# Side-chain choices in a minibinder for 7,8-dihydroneopterin aldolase

The starting design is an 88-residue minibinder that lays two helices against its target, 7,8-dihydroneopterin aldolase. All structures and binding effects here come from computation and scoring, not from experiment.

Target: MNEDTIFIEGLELYAYHGVPEAEREIGHRYRIDARLRLDLREAGKTDSIRSTVDYASVAQTIVETATKERFLLVEALAETLCNRLLEGFPTVEEVTLTVRKVLPPFPCVVASVGVEITRRRT

Starting design: GKSLRELKEEHQELYDEAREFRKRLSEKPGVDARRVNRLFVEALNLQDQISELLYRSYYNGEDYADEIEALMDQVREVNEKLREMLRQ

In silico complex, binder last:
């Protein structure tokens, strides 16, 4: 089984997702990690950009989706992001995405809440 | 005084500006990436404090406009430092 990955770690953005009205009005900082599984052996052998995936384009897809659309649930945001990444980057076999809502305004002290999901091409 | 809506909109504009400057600096050759990152993290920390006061105003009905404005001025100072780096 191929386990090669391309990753983006700690992608920062501000967005307005959430069920409470305050979260849709005021927003939160979000931190997103993405790991994309694909075969990197050909790119490594040939030093060819055509054999890999452009992580700048991946980051742009994440930022555009997360900032231009609004979701009630972080689960729905993460699901949509995975689907867009699989659709936009055909050589990617699997996406693991971590979406964190940073410093939520709960009455308890937490650094973040969020989801981590994995979706495969079917 | 400024409404909660007006303060939130200005907060968003300052965040978008900081992100845009960081993006442009990441594409610029010869840039001190560690300084860019430190300035961006400083802006994020100030904006977290602004966000806390916005949520507090929403839930408690208290007026933190002066405190929010003072923090936004500090974000503007950070954003100006990022802008200066684009000119170098």

Binder helix 1 meets the target's strand residues L13 and Y14, along with Y16 and E25. Helix 2 lies along the target's short helix at E21 to I26 and continues to its strand residues H28 and R29. Each variant is made from the best design so far, called the incumbent, and compared with it.

## 1. R19N and Y58W

Problem. Binder R19, in helix 1, grazes target E12 and V63. Binder Y58, in helix 2, hydrogen-bonds to target E21 and rests against A22 and I26. What do R19N and Y58W do together?

Solution. Predicted binding is much stronger, and this variant becomes the incumbent. The tryptophan covers target E21, A22, E25 and I26, while the asparagine brushes V63 and T67. A broader ring may bury more surface, but neither change can take sole credit.

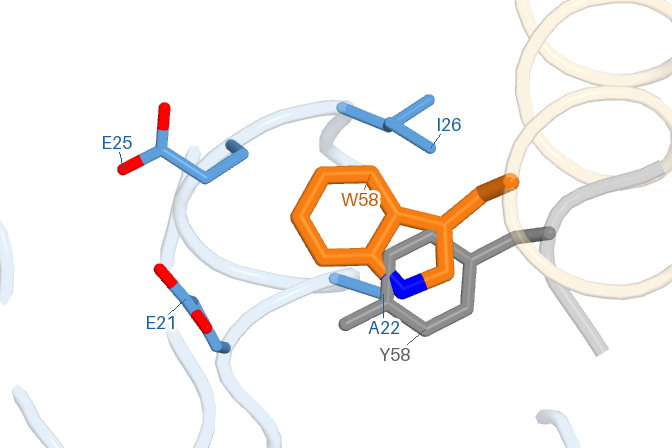
Y58W is shown with the old side chain in gray, the new in orange, and target E21, A22, E25 and I26 in blue. In every panel, a dashed line is a polar contact in that particular model; the text counts only contacts that most of the models share.

## 2. W58R

Problem. Binder W58 spans target E21, A22, E25 and I26. How does W58R fare on this partly acidic patch?

Solution. It is predicted to bind worse. Arginine keeps only the contact with target A22 and forms no salt bridge here, so the lost packing probably goes uncompensated.

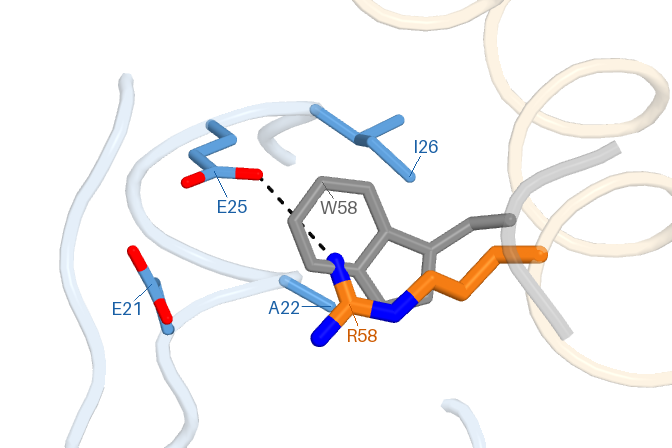
W58R appears beside target E21, A22, E25 and I26.

## 3. E27D

Problem. Binder E27, in helix 1, just reaches target Q60. What follows from shortening it with E27D?

Solution. Predicted binding is about the same, and the incumbent stays. Aspartate has no lasting target contact, suggesting that the original one matters little.

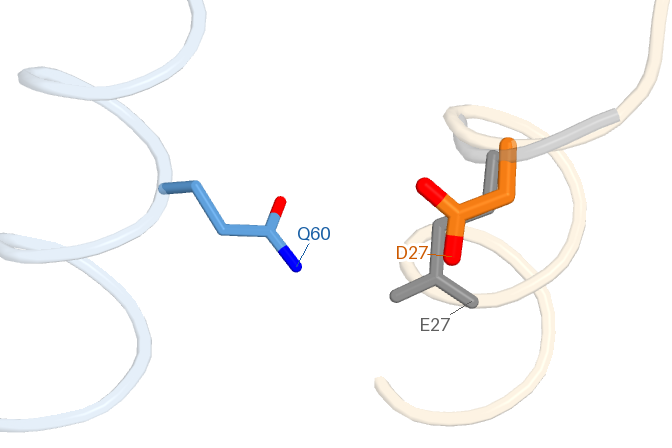
E27D is drawn with target Q60.

## 4. L44A and W58R

Problem. Binder L44, in helix 2, lies against target E12 and L13, and its backbone hydrogen-bonds to R29. Binder W58 covers the short target helix. What happens with L44A and W58R?

Solution. The variant is far inferior by the score. It cannot be placed reliably on the target, so its contacts are unknown. Removing packing at two separate points may leave helix 2 poorly anchored.

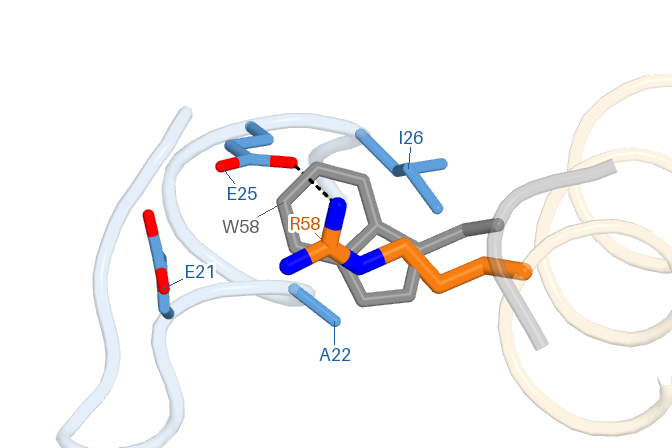
W58R is shown with target E21, A22, E25 and I26.

## 5. Y55F

Problem. Binder Y55, in helix 2, touches target A22, I26 and H28, and hydrogen-bonds to H28 and the G27 backbone. What does removing its hydroxyl with Y55F do?

Solution. The change is predicted to weaken binding. Phenylalanine keeps the packing and adds target E23 and P105, but loses both hydrogen bonds. That loss probably outweighs a new bond from binder S51 to the target's G27 backbone.

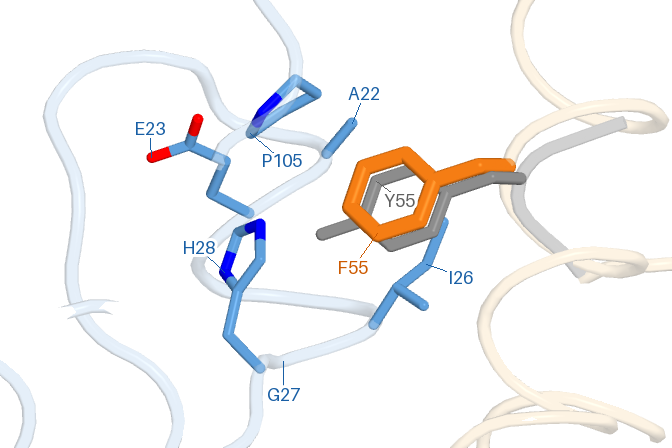
Y55F sits among target A22, E23, I26, G27, H28 and P105.

## 6. K8G and Y55H

Problem. Binder K8, in helix 1, forms a salt bridge with target E25, while binder Y55 bonds to target G27 and H28. How do K8G and Y55H fare?

Solution. Predicted binding is far weaker, and no trustworthy arrangement of the complex emerges. Glycine may destabilize the helix, and histidine may fall short of tyrosine's partners, but the effects cannot be separated.

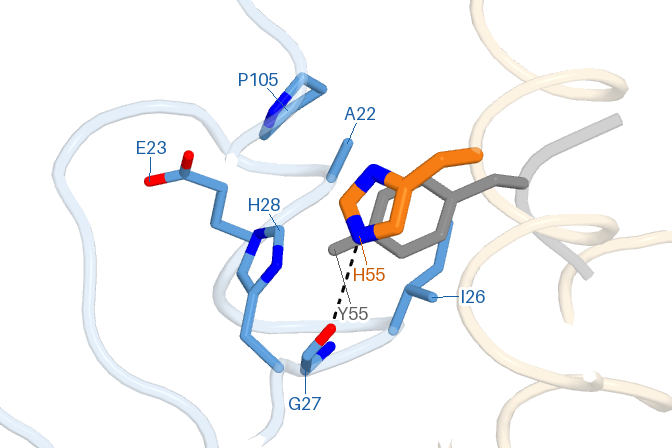
Y55H is drawn with target A22, E23, I26, G27, H28 and P105.

## 7. Y15V

Problem. Binder Y15, in helix 1, leans on target Y14 and hydrogen-bonds to its backbone. What is the effect of Y15V?

Solution. It is predicted to boost binding greatly, giving a new incumbent. Valine nestles against target Y14 and Y16, while binder H11 gains hydrogen bonds to target Y14 and the I26 backbone. Binder N19 now rests on target T67. The smaller side chain plausibly lets helix 1 seat better.

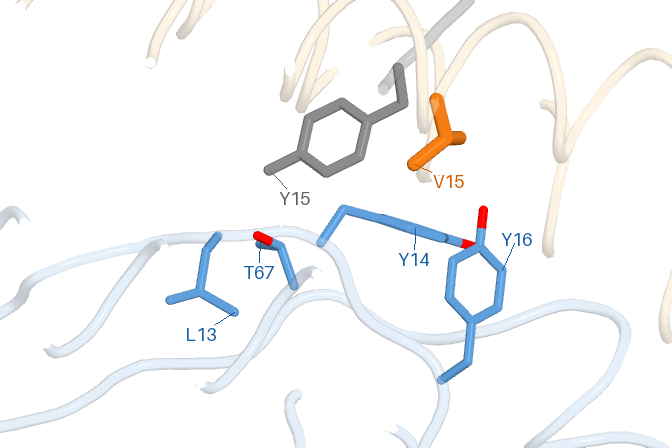
Y15V appears with target L13, Y14, Y16 and T67.

## 8. D16N

Problem. Binder D16, in helix 1, skims target Y16. Does removing its charge with D16N matter?

Solution. The score is essentially unchanged, so the incumbent remains. Asparagine touches target Y16 just as lightly, and charge seems unimportant here.

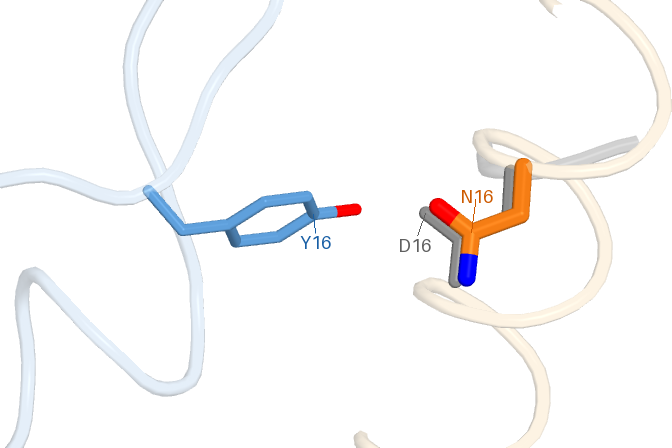
D16N is shown beside target Y16.

## 9. L44Y and D48E

Problem. In helix 2, binder L44 lies across target E12, L13 and Y14, and binder D48 forms a salt bridge with target R29. What comes of L44Y and D48E?

Solution. Predicted binding holds level, and neither change is kept. Tyrosine adds contact with target R29 and a hydrogen bond to the E12 backbone. Glutamate keeps the salt bridge and reaches target L103. Both appear to preserve the existing roles.

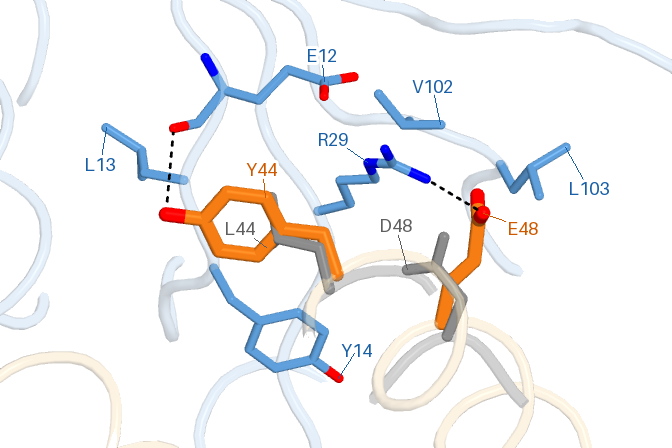
L44Y and D48E face target E12, L13, Y14, R29, V102 and L103.

## 10. K23H and D48E

Problem. Binder K23, in helix 1, touches target E64 and sits near the like-charged K68. Binder D48 pairs with target R29. How do K23H and D48E compare?

Solution. The variant is predicted to bind about as well, leaving the incumbent in place. Histidine hydrogen-bonds to target Q60 and E64, and glutamate maintains the salt bridge. The contacts do not explain why the extra bonds bring no gain.

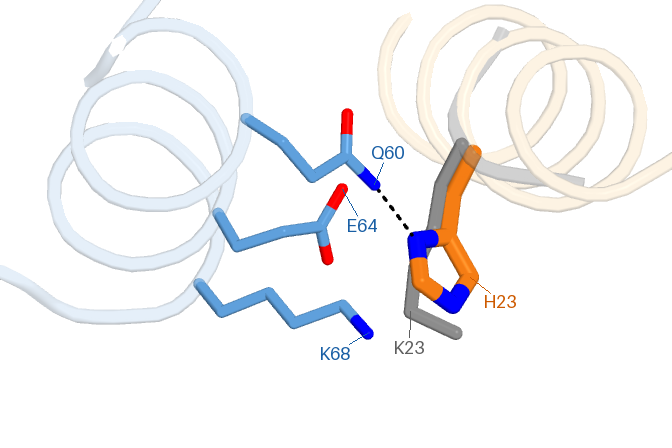
K23H is drawn with target Q60, E64 and K68.

## 11. L44Y and S51K

Problem. Binder L44 covers target E12 to Y14, while binder S51, also in helix 2, lightly meets target Y14, I26 and G27. What do L44Y and S51K do?

Solution. They are predicted to diminish binding sharply. Tyrosine makes the same contacts as in variant 9, while lysine meets target I26 and bonds to the V102 and L103 backbones. Suspicion falls on a long, charged side chain crowding position 51, although S51K is not tested alone.

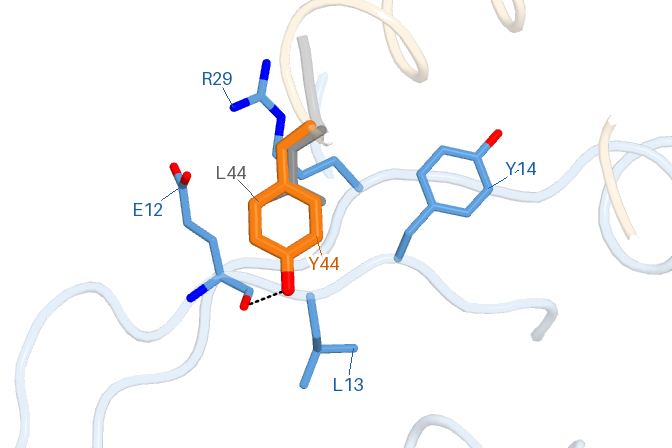
L44Y appears against target E12, L13, Y14 and R29.

## 12. K8I and S51A

Problem. Binder K8 pairs with target E25, and binder S51 grazes target Y14, I26 and G27. What results from K8I and S51A?

Solution. This variant is superior by the score and becomes the incumbent. Isoleucine gives up the salt bridge but lies against target E25 and I26, while alanine keeps serine's faint contacts. Together they may give target I26 a more nonpolar surrounding.

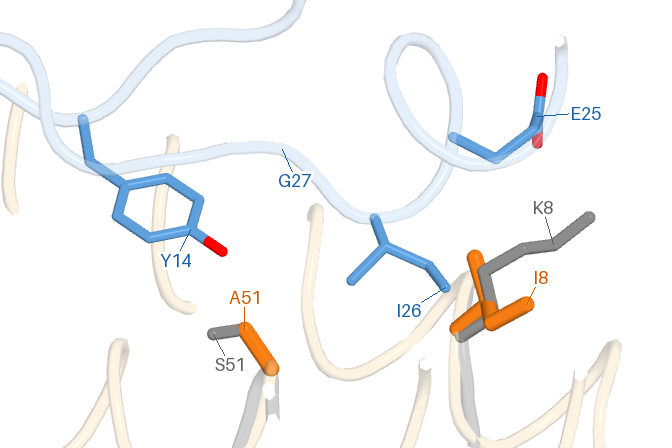
K8I and S51A are shown with target Y14, E25, I26 and G27.

## 13. Q12Y and L44N

Problem. Binder Q12, in helix 1, touches target Y16 and hydrogen-bonds to the side chain and backbone of E25. Binder L44 covers target E12 to Y14. How do Q12Y and L44N fare?

Solution. Predicted binding is weaker. Tyrosine retains only the contact with target Y16, and asparagine leaves target E12 to Y14 for a bond with R29. The lost hydrogen bonds, the lost packing or both could be responsible.

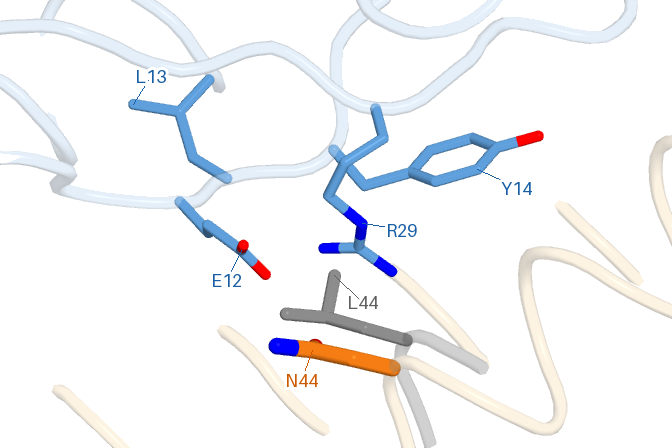
L44N is drawn with target E12, L13, Y14 and R29.

## 14. R22E and Q47D

Problem. Binder R22, in helix 1, has no persistent target contact, while binder Q47, in helix 2, rests on target Y14. What do R22E and Q47D do?

Solution. The score hardly moves, and the incumbent stands. Glutamate stays off the interface, and aspartate still meets target Y14. A new salt bridge between binder K23 and target E64 may offset hydrogen bonds lost by binder H11.

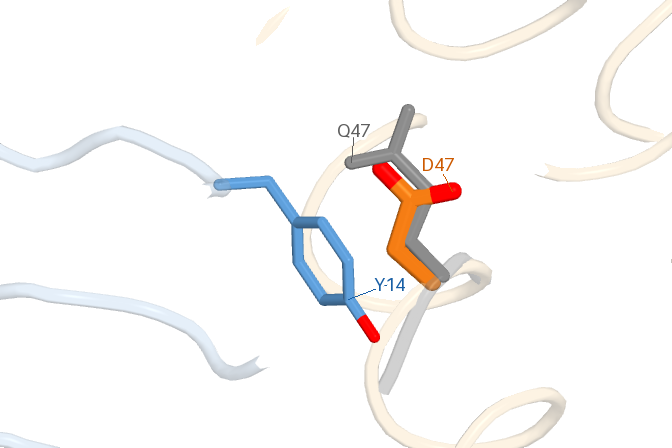
Q47D appears next to target Y14.

## 15. K23H and E42Q

Problem. Binder K23 touches target E64, whereas binder E42, in helix 2, has no regular target partner. What is the effect of K23H with E42Q?

Solution. Predicted binding is similar, so neither is adopted. Histidine again bonds to target Q60 and E64, and glutamine finds no partner. Bonds at this site may do little more than replace bonds to water.

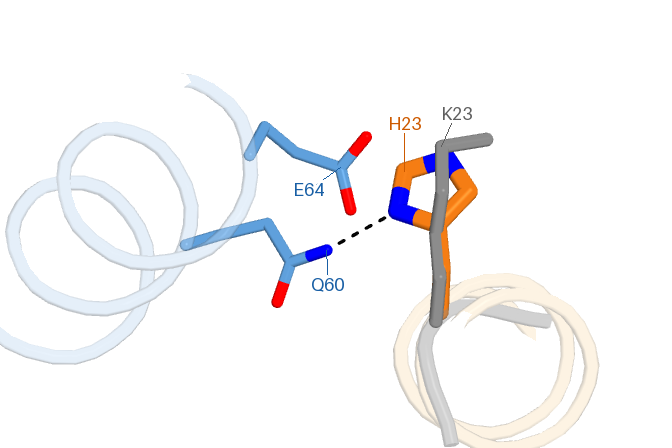
K23H is shown with target Q60 and E64.

## 16. H11M

Problem. Binder H11, in helix 1, packs against and hydrogen-bonds to target Y14 and I26, the latter through its backbone. How does H11M fare?

Solution. It is predicted to bind about equally well and is not kept. Methionine retains only the packing against target Y14, so the histidine's hydrogen bonds appear dispensable.

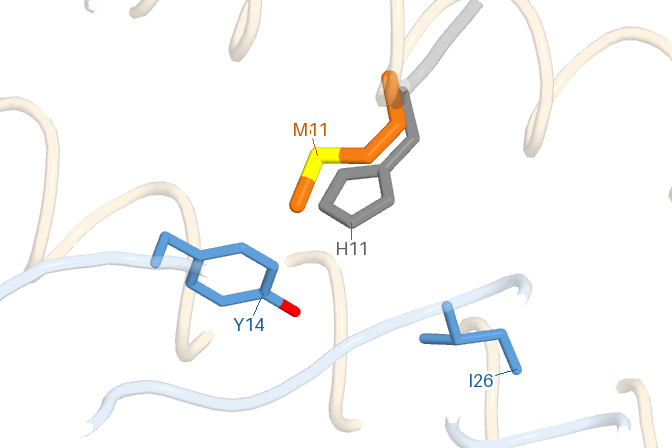
H11M is drawn with target Y14 and I26.

## 17. D16S and L54F

Problem. Binder D16 skims target Y16, and binder L54, in helix 2, sits against target I26. What follows from D16S and L54F?

Solution. The variant roughly ties with the incumbent by the score and does not replace it. Serine has no lasting contact, and phenylalanine still meets target I26. Binder H11 loses its hydrogen bonds and its contact with that isoleucine, so the larger ring may merely redistribute packing.

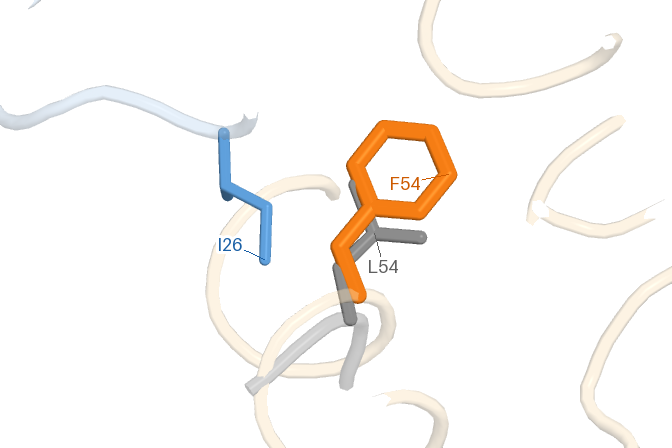
L54F appears beside target I26.

## 18. S26R and W58R

Problem. Binder S26, in helix 1, hydrogen-bonds to target Q60, and binder W58 spans target E21, A22, E25 and I26. What happens with S26R and W58R?

Solution. Predicted binding is little altered, and the incumbent stays. Binder R26 lies against target Q60. Binder R58 touches target A22 and, unlike in variant 2, forms a salt bridge with E25. That bridge may compensate for lost packing now that binder K8 no longer competes for it, though S26R could also contribute.

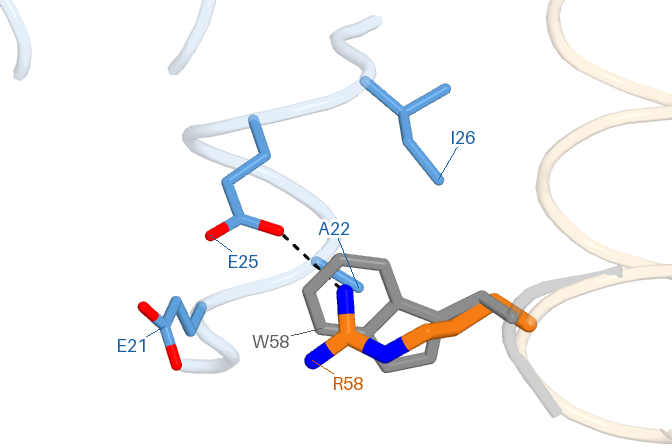
W58R is drawn with target E21, A22, E25 and I26.

## 19. N19Q and W58Y

Problem. Binder N19 rests on target T67, and binder W58 covers the short target helix. How do N19Q and W58Y compare?

Solution. They leave predicted binding about level and are not retained. Glutamine meets target Y14 and bonds to its backbone, while tyrosine covers only A22 and I26. Either the effects cancel or both changes are tolerated in this setting.

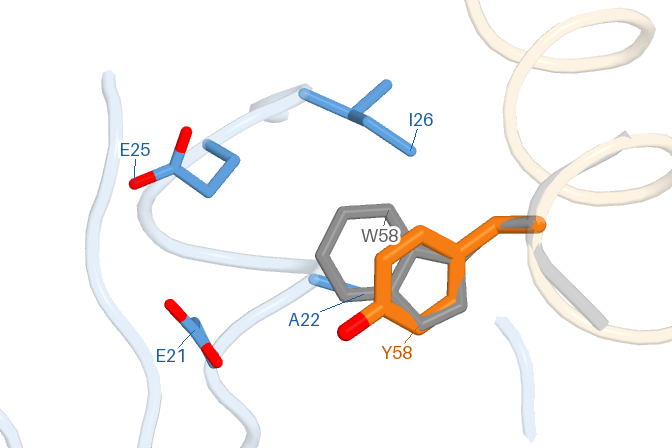
W58Y is shown with target E21, A22, E25 and I26.

## What the target wants

The best design is variant 12, which carries K8I, Y15V, R19N, S51A and Y58W. It is predicted to bind far better than the start, and its interface is modelled with confidence.

Final design: GKSLRELIEEHQELVDEANEFRKRLSEKPGVDARRVNRLFVEALNLQDQIAELLYRSWYNGEDYADEIEALMDQVREVNEKLREMLRQ

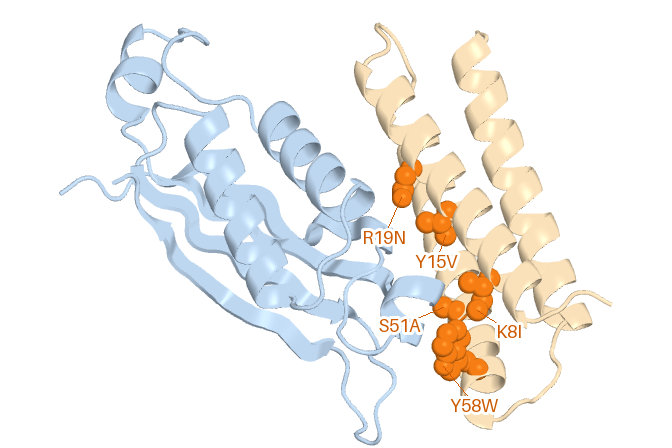
The final complex shows the target in pale blue and the binder in pale orange, with side chains that differ from the start as orange spheres.

The predictions favor nonpolar packing around target I26, supplied by binder I8, L54, Y55 and W58. Binder position 55 does best with tyrosine, whose hydroxyl can bond to target G27 and H28. Position 58 suits a broad aromatic ring, with arginine holding level only in the variant where it pairs with target E25.

Along the target's strands, the predictions favor compact valine at binder position 15 and a sizeable packing side chain at 44. The best design also keeps an acid at 48 facing target R29 and a glutamine at 12 bonding to target E25. Binder positions 11, 16, 22, 23, 27, 42 and 47 accept the changes tried without clear gain.

The predictions argue against removing the hydroxyl at binder position 55. Less certainly, because the changes come in pairs, they also disfavor histidine there, lysine in place of a small residue at 51, glycine at 8, tyrosine at 12, and alanine or asparagine at 44.